The starting design is a 63-residue minibinder modelled against a fibronectin type-III domain of mouse receptor-type tyrosine-protein phosphatase delta. One of its strands pairs with a target strand, while two helices lie across the neighbouring sheet.

Target sequence: APRDVQARMLSSTTILVQWKEPEEPNGQIQGYRVYYTMDPTQHVNNWMKHNVADSQITTIGNLVPQKTYSVKVLAFTSIGDGPLSSDIQVITQTGVP

Starting binder: HLSPSERAFFRGVARIWLRDLRRGRRPEPDANGEVRFGKMTFLNERDFLMVRQMVRDFLAAQQ

Predicted structure:
């Protein structure tokens, strides 16, 4: 699984997500899929998804302000999807200028 | 301004940002509007510019 998954608010509707490559991927990494949701009790199949190529940093936009999002990441290889990371939470609070 | 965990997060982003900038590539939005820059994929140019500014601010605050 991708390691050290972290996320921070970039704006009230956008988060910046960072991770490290898995230590033992199950094949050649082709990209990553970032899952996010406002309701972590949902099965991950129902979470929103953002696919990226071979990256360690991405942004996710069009989020609802003032909500707590849970985020997980997996790497996908030529063989298939790797395991999901542990989840993290990030809040899309507006910063008051 | 930044908590210790926020500082560590932005230090990580800055490290990757500076590593990949040294490759001489110039990011431009693709046909879908996404901006790829080394190991970074931004949804659009606005996100790229915001992260660029965050990295610049972080590095300035470091010393």
């Amino acid at each position: 699984a991708p390691r050290d998954v972290q996320a921070r608010m970039l704006s009230s509707t956008t988060i910046l997500v960072q991770w490290k490559e898995p230590e033992e991927p199950n094949g050649q990494i082709q990209g990553y899929r970032v899952y996010y949701t406002m309701d972590p009790t949902q099965h991950v199949n129902n979470w929103m998804k953002h696919n990226v190529a071979d990256s360690q940093i991405t942004t996710i936009g069009n989020l609802v302000p003032q909500k707590t999002y849970s985020v997980k990441v997996l790497a996908f290889t030529s063989i298939g999807d790797g395991p999901l990371s542990s989840d993290i939470q990030v809040i899309t609070q507006t910063g008051v200028p | 301004h930044l908590s210790p965990s926020e500082r560590a997060f932005f230090r990580g982003v800055a490290r990757i940002w500076l590593r990949d900038l040294r490759r001489g590539r110039r990011p431009e939005p693709d046909a879908n509007g996404e901006v790829r820059f080394g190991k970074m994929t931004f949804l659009n140019e606005r996100d790229f510019l915001m992260v660029r500014q965050m990295v610049r601010d972080f590095l300035a605050a470091q010393q």

The binder's Lys39 and Thr41 hydrogen-bond to the target backbone between Gln56 and Thr59. Its first helix sets Phe9 among target Gln6, Ala7, Arg8, Leu16 and Gln18, and its second covers target Leu10. All structures and binding outcomes here are computed, not measured.

The first trial is p.Glu6Asp + p.Leu43Asn + p.Asp47Ser. In the binder, Glu6 rests against target Arg8, the backbone of loop residue Leu43 bonds to target Thr59, and helical Asp47 touches target Leu10 and Thr59. Predicted binding after these mutations improves, and all are carried forward. Asp6 forms a salt bridge with target Arg8, Asn43 adds a side-chain hydrogen bond to target Thr59, and Ser47 stays against that threonine. Either new polar pairing could contribute.

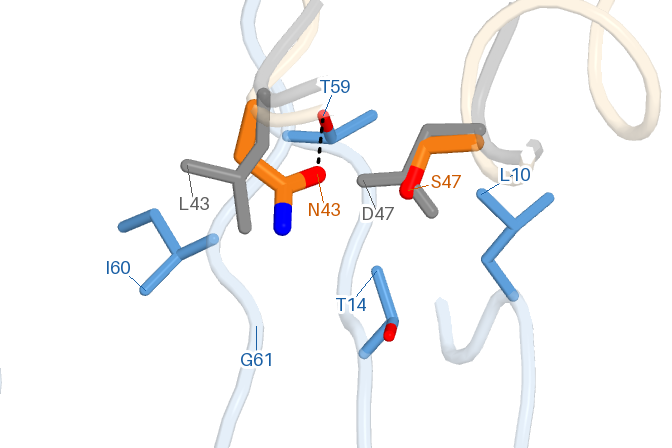
Binder mutations p.Leu43Asn + p.Asp47Ser, with old side chains gray, new ones orange, and target residues including Leu10 and Thr59 blue. Each close-up shows one of several predicted models, with close polar atoms joined by dashes; the text counts only contacts that most of the models share.

Trial 2 makes p.Asp6Glu + p.Phe10Thr + p.Asn43Leu + p.Ser47Asp, restoring the original partners of target Arg8 and Thr59 and replacing the binder's Phe10, which has no steady contact. Carrying these, the binder forms a predicted interaction that roughly matches that of the best design so far, which stays. Glu6 also bridges to target Arg8, and Asp47 supplies a hydrogen bond to target Thr59, perhaps offsetting the loss of the asparagine.

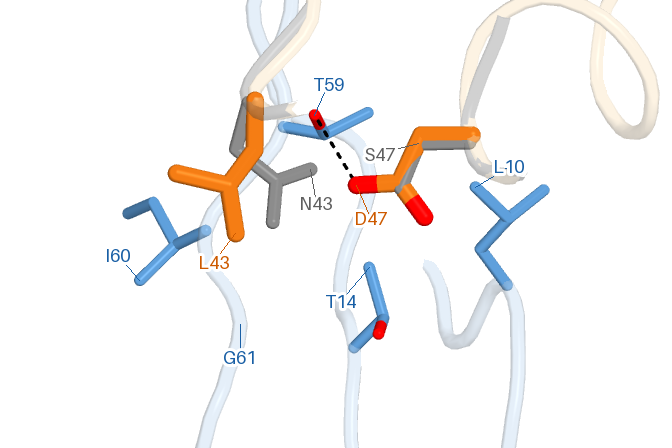
p.Asn43Leu + p.Ser47Asp beside target Leu10, Thr59 and Gly61.

Trial 3, p.Phe9Val + p.Val13Ile + p.Phe42Trp + p.Asn43Gln, alters the ring lying on the target sheet, a valine against target Ile57, and two partners of target Thr59. According to the prediction, this variant binds far worse than the best design so far. No reliable bound arrangement emerges. Removing the broad Phe9 ring or crowding the binder strand with tryptophan might be responsible.

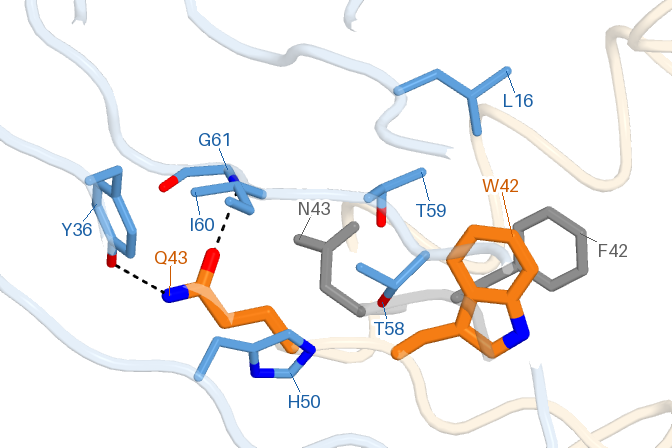
p.Phe42Trp + p.Asn43Gln with target Leu16, Thr58 and Thr59.

Trial 4 is p.Ile16Val + p.Thr41Ser + p.Gln53Arg. The binder's Ile16 meets target Gln56 and Ile57, its Thr41 side chain reaches target Val52 and Ser55, and its Gln53 has no lasting partner. Computed binding is about unchanged, and the variant is set aside. The smaller side chains let go of target Gln56 and Ser55 while strand pairing persists, suggesting that those side-chain contacts are dispensable.

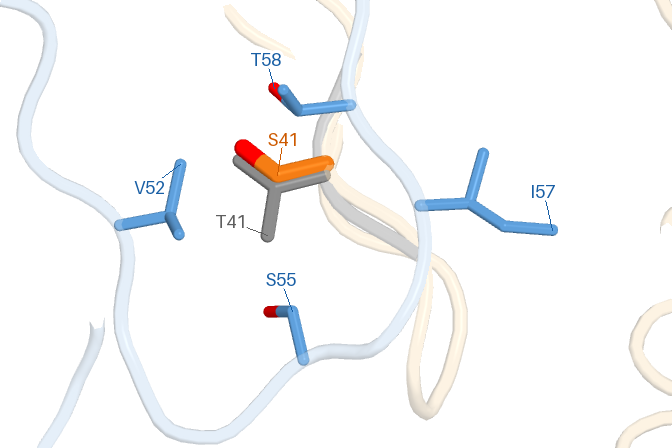
p.Thr41Ser beside target Val52, Ser55, Ile57 and Thr58.

Trial 5 brings p.Ile16Asn + p.Arg36Pro + p.Lys39Asn. Ile16 lies on target Gln56 and Ile57, Arg36 grazes target Ala53 and Asp54, and the binder's Lys39 forms a salt bridge with that aspartate. With these mutations, the modelled interaction is far weaker than that of the best design so far. Asn16 gains hydrogen bonds, but Asn39 holds no steady contact and the strand pairing partly opens. Both the lost charge and a proline, which cannot donate a backbone hydrogen bond, are plausible causes.

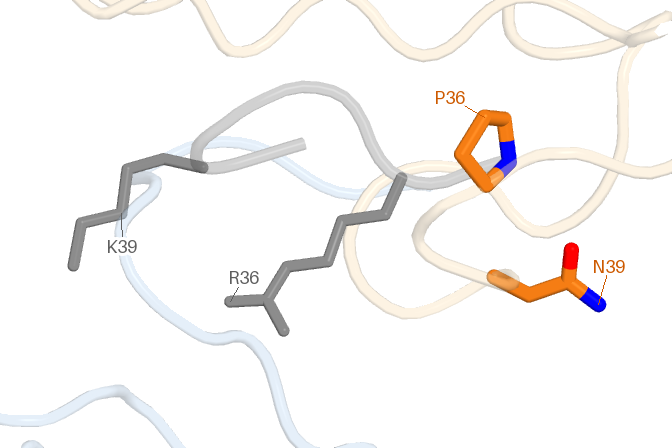
p.Arg36Pro + p.Lys39Asn, with the old binder laid onto the new pose and no target residue near enough to draw.

Trial 6, p.Val13Met + p.Arg19Met + p.Phe42Leu + p.Asn43Gln, replaces helical residues touching target Ile57 and Gln56, along with two neighbours of target Thr59. The prediction has this variant binding far worse than the best design so far. Met19 cannot keep arginine's hydrogen bond to target Gln56, and Leu42 shifts to target Thr58. New contacts from Met13 to target Leu16, and from Gln43 to target Thr14 and Gly61, apparently do not compensate.

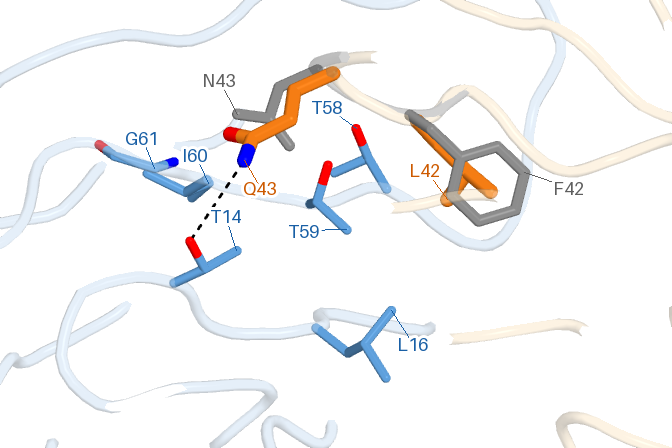
p.Phe42Leu + p.Asn43Gln near target Thr14, Thr58, Thr59 and Gly61.

In trial 7, p.Asp6Asn + p.Met40Ile + p.Phe42Trp changes residues that meet target Arg8, Ile57 and Thr59, respectively. Predicted binding afterwards is greatly reduced. The binder cannot be placed with confidence. Tryptophan at binder position 42 is again suspect, though neutralising Asp6 or branching the side chain at 40 may also matter.

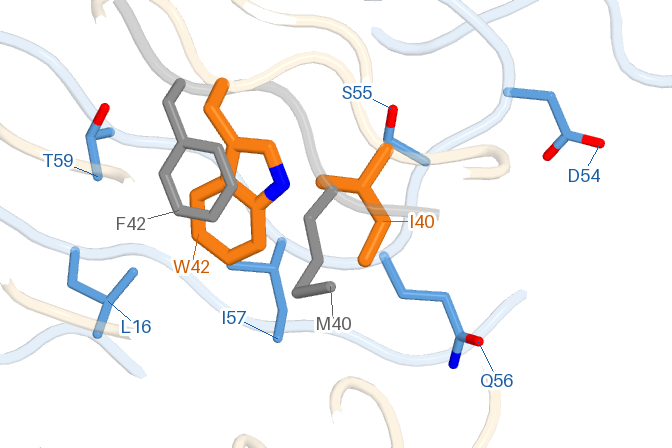
p.Met40Ile + p.Phe42Trp laid onto the earlier design's pose, near target Leu16, Ile57 and Thr59.

Trial 8 is p.Ile16Phe + p.Glu34Lys + p.Phe42Leu. Ile16 sits against target Gln56 and Ile57, Glu34 brushes target His50, and Phe42 leans on target Thr59. So altered, the binder forms a weaker predicted interaction than the best design so far. Phe16 keeps the same partners, but Arg19 loses its bond to target Gln56 and Leu42 scarcely reaches target Thr59. Leucine may be too small to replace the ring.

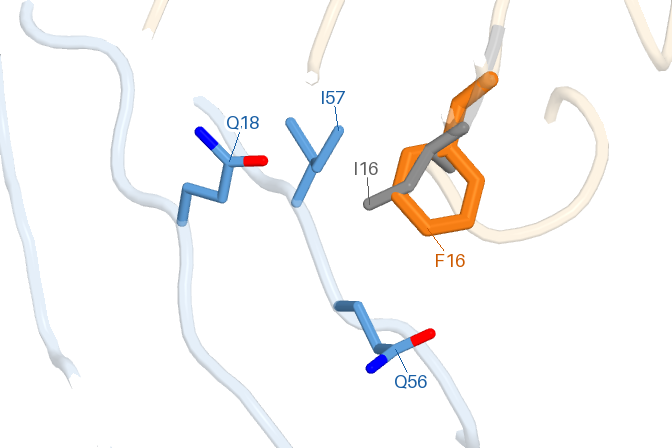
p.Ile16Phe beside target Gln18, Gln56 and Ile57.

Trial 9 combines p.Phe10Thr + p.Ile16Val + p.Asp20Glu + p.Thr41Ser. The binder's Phe10 and Asp20 lack steady contacts, whereas Ile16 touches target Gln56 and Ile57, and Thr41 touches target Val52 and Ser55. According to the prediction, the variant binds better than the best design so far, and it takes that place. Val16 retains target Ile57, Ser41 keeps the backbone bonds, and Lys39 settles against target Asp54. Since the mutations at 16 and 41 brought no gain in trial 4, Thr10 or Glu20 may help indirectly, but the contacts do not show how.

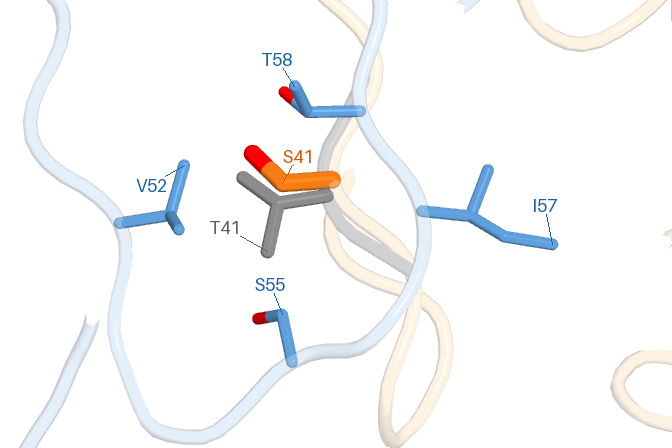
p.Thr41Ser with target Val52, Ser55, Ile57 and Thr58.

Trial 10 makes p.Gly12Glu + p.Asn43Tyr + p.Met54Val. Gly12 skims target Gln18, Asn43 bonds to target Thr59, and Met54 now rests on target Leu16. Computed binding is essentially unchanged, and the mutations are not kept. Glu12 meets target Gln18, Tyr43 covers target Thr59 and Gly61, and Val54 only grazes target Leu10. Small gains and losses may cancel.

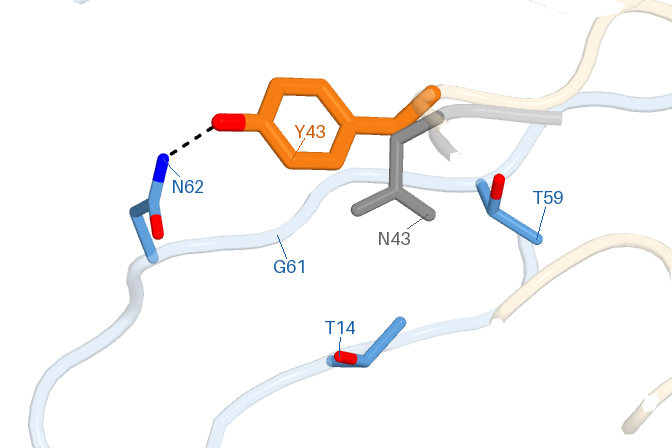
p.Asn43Tyr near target Thr14, Thr59, Gly61 and Asn62.

Trial 11, p.Asp6Glu + p.Lys39Asn + p.Phe42Tyr, changes the salt-bridge partners of target Arg8 and Asp54 and the ring on target Thr59. Carrying these, the binder has a far weaker modelled interaction than the best design so far. Tyr42 preserves the packing, but Glu6 hardly reaches the arginine and Asn39 retains only backbone bonding to target Gln56. The missing charge pairs are the likely cost.

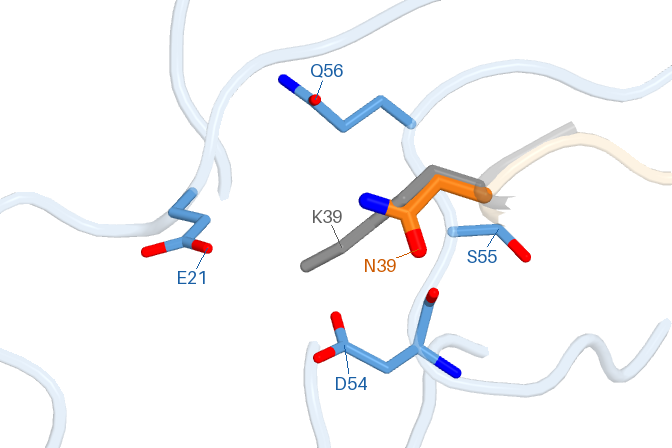
p.Lys39Asn beside target Glu21, Asp54, Ser55 and Gln56.

In trial 12, p.Val13Thr + p.Lys39Ile + p.Ser47Ile replaces residues touching target Ile57, Asp54 and Thr59, respectively. This variant is predicted to bind far worse than the best design so far. Its placement is too uncertain to assign contacts, although an uncharged, oily isoleucine seems a poor partner for the target's aspartate.

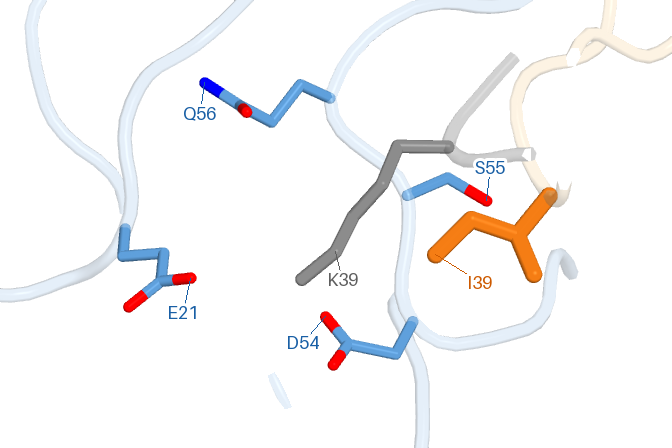
p.Lys39Ile laid onto the earlier design's pose, near target Glu21 and Asp54.

Trial 13 is p.Lys39Asn + p.Ser41Thr + p.Asn43Leu + p.Met54Leu. The outgoing residues engage, in order, the target's Asp54, paired strand, Thr59 and Leu16. Predicted binding after these mutations is reduced. Asn39 keeps the backbone pairing and Thr41 regains target Val52 and Ser55, but the salt bridge and the Asn43 side-chain bond disappear, and Leu54 makes little contact. Backbone pairing alone seems not to replace what lysine offers.

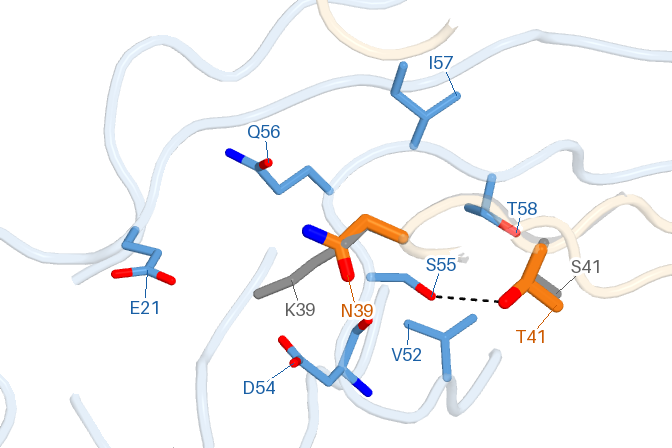
p.Lys39Asn + p.Ser41Thr along target Val52, Asp54, Ser55 and Ile57.

Trial 14 introduces p.Asp6Thr + p.Thr10Phe + p.Lys39Arg + p.Met40Val. Asp6 and Lys39 pair with target Arg8 and Asp54, Met40 lies on target Ile57, and the binder's Thr10 has no steady partner. With this set, the computed interaction is far weaker than that of the best design so far. Arg39 bridges to target Glu21 and Asp54, Phe10 reaches target Arg8 and Leu16, and Val40 still meets target Ile57. Thr6 offers the target arginine a hydrogen bond in place of a salt bridge, which may contribute, but the contacts do not explain so large a drop.

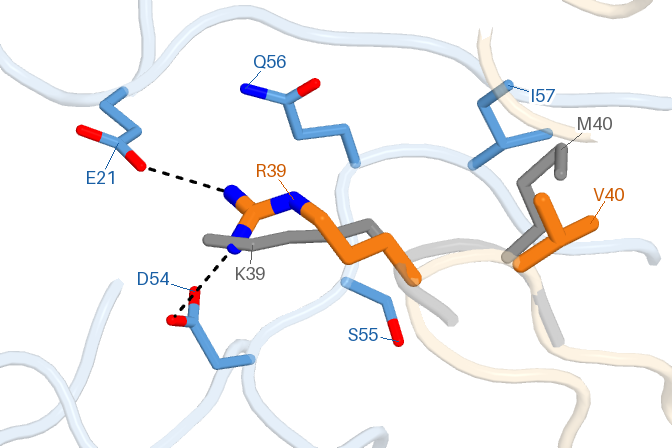
p.Lys39Arg + p.Met40Val near target Glu21, Asp54 and Ile57.

Trial 15, p.Asp6Glu + p.Val16Ile + p.Asn43Leu + p.Ser47Asp, returns partners of target Arg8, Ile57 and Thr59 to their starting identities. According to the prediction, the variant binds worse than the best design so far. Ile16 and Asp47 recover their earlier contacts, but Glu6 only brushes target Arg8, and the side chains at binder positions 42 and 43 leave target Thr59. These losses probably outweigh the gains.

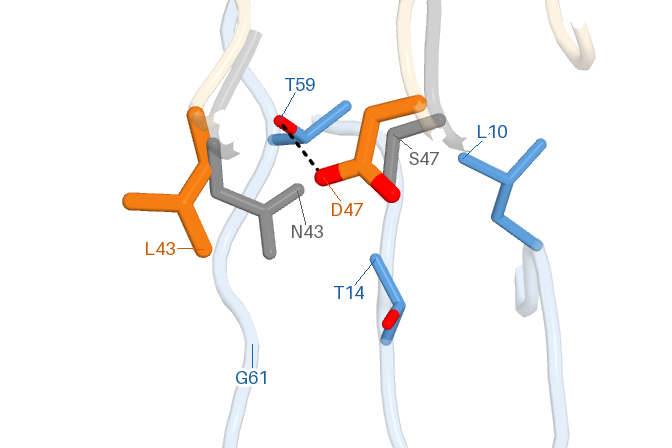
p.Asn43Leu + p.Ser47Asp with target Leu10, Thr14, Thr59 and Gly61.

Trial 16 makes p.Lys39Asn + p.Asn43Gln + p.Met50Leu, at residues contacting target Asp54, Thr59 and Leu10, respectively. Modelled binding afterwards is sharply reduced. Leu50 holds its place and Gln43 reaches target Gly61, while Asn39 loses the salt bridge and the backbone bond to target Ile57. Arg19 also releases target Gln56. Removal of the lysine is again the likeliest cause, though it is never tested alone.

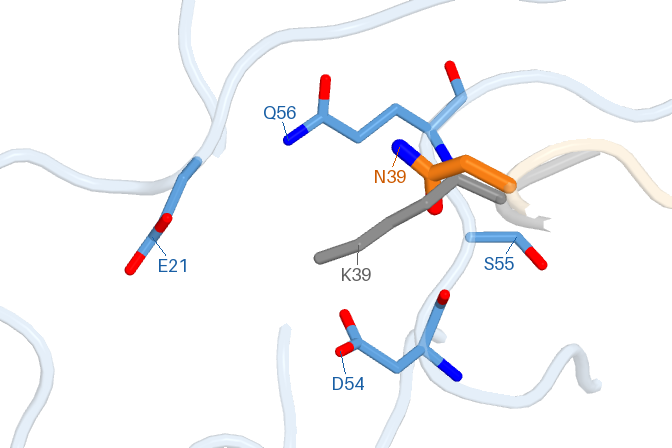
p.Lys39Asn with target Glu21, Asp54, Ser55 and Gln56.

The best design overall comes from trial 9 and carries p.Glu6Asp + p.Phe10Thr + p.Ile16Val + p.Asp20Glu + p.Thr41Ser + p.Leu43Asn + p.Asp47Ser. It is predicted to bind far better than the start, with a confidently modelled interface.

Final binder: HLSPSDRAFTRGVARVWLRELRRGRRPEPDANGEVRFGKMSFNNERSFLMVRQMVRDFLAAQQ

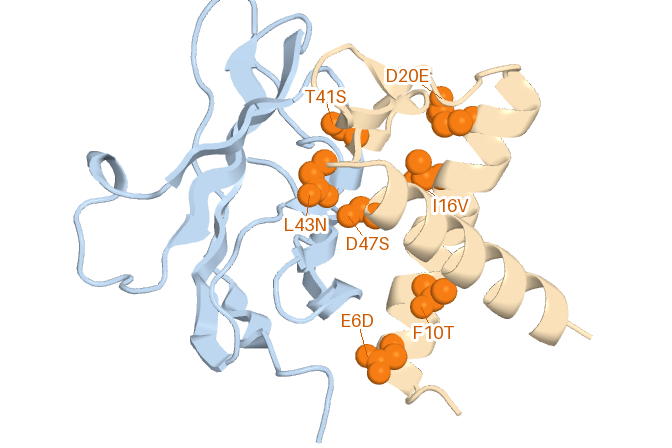
The final complex, with the target pale blue, the binder pale orange, and side chains that differ from the start as orange spheres.

Against this target, the predictions favor a binder whose residues 39 to 43 follow the target strand from Gln56 to Thr59, with Met40 on target Ile57, Phe42 on target Thr59, and serine sufficing at 41. They also favor complementary charges: Lys39 for target Asp54, and an acid at binder position 6 for target Arg8, where aspartate pairs more consistently than glutamate. The binder's Phe9, Val13, Val16, Met50, Val51 and Met54 supply nonpolar cover around target Leu10, Leu16 and Ile57, and its Arg19 bonds to target Gln56. Asn43 with Ser47 suits target Thr59, though both positions tolerate alternatives. The changes to avoid, each judged only in combination with others, are replacing the binder's Lys39 even with arginine, neutralising Asp6, shrinking Phe9, and putting tryptophan or leucine at 42.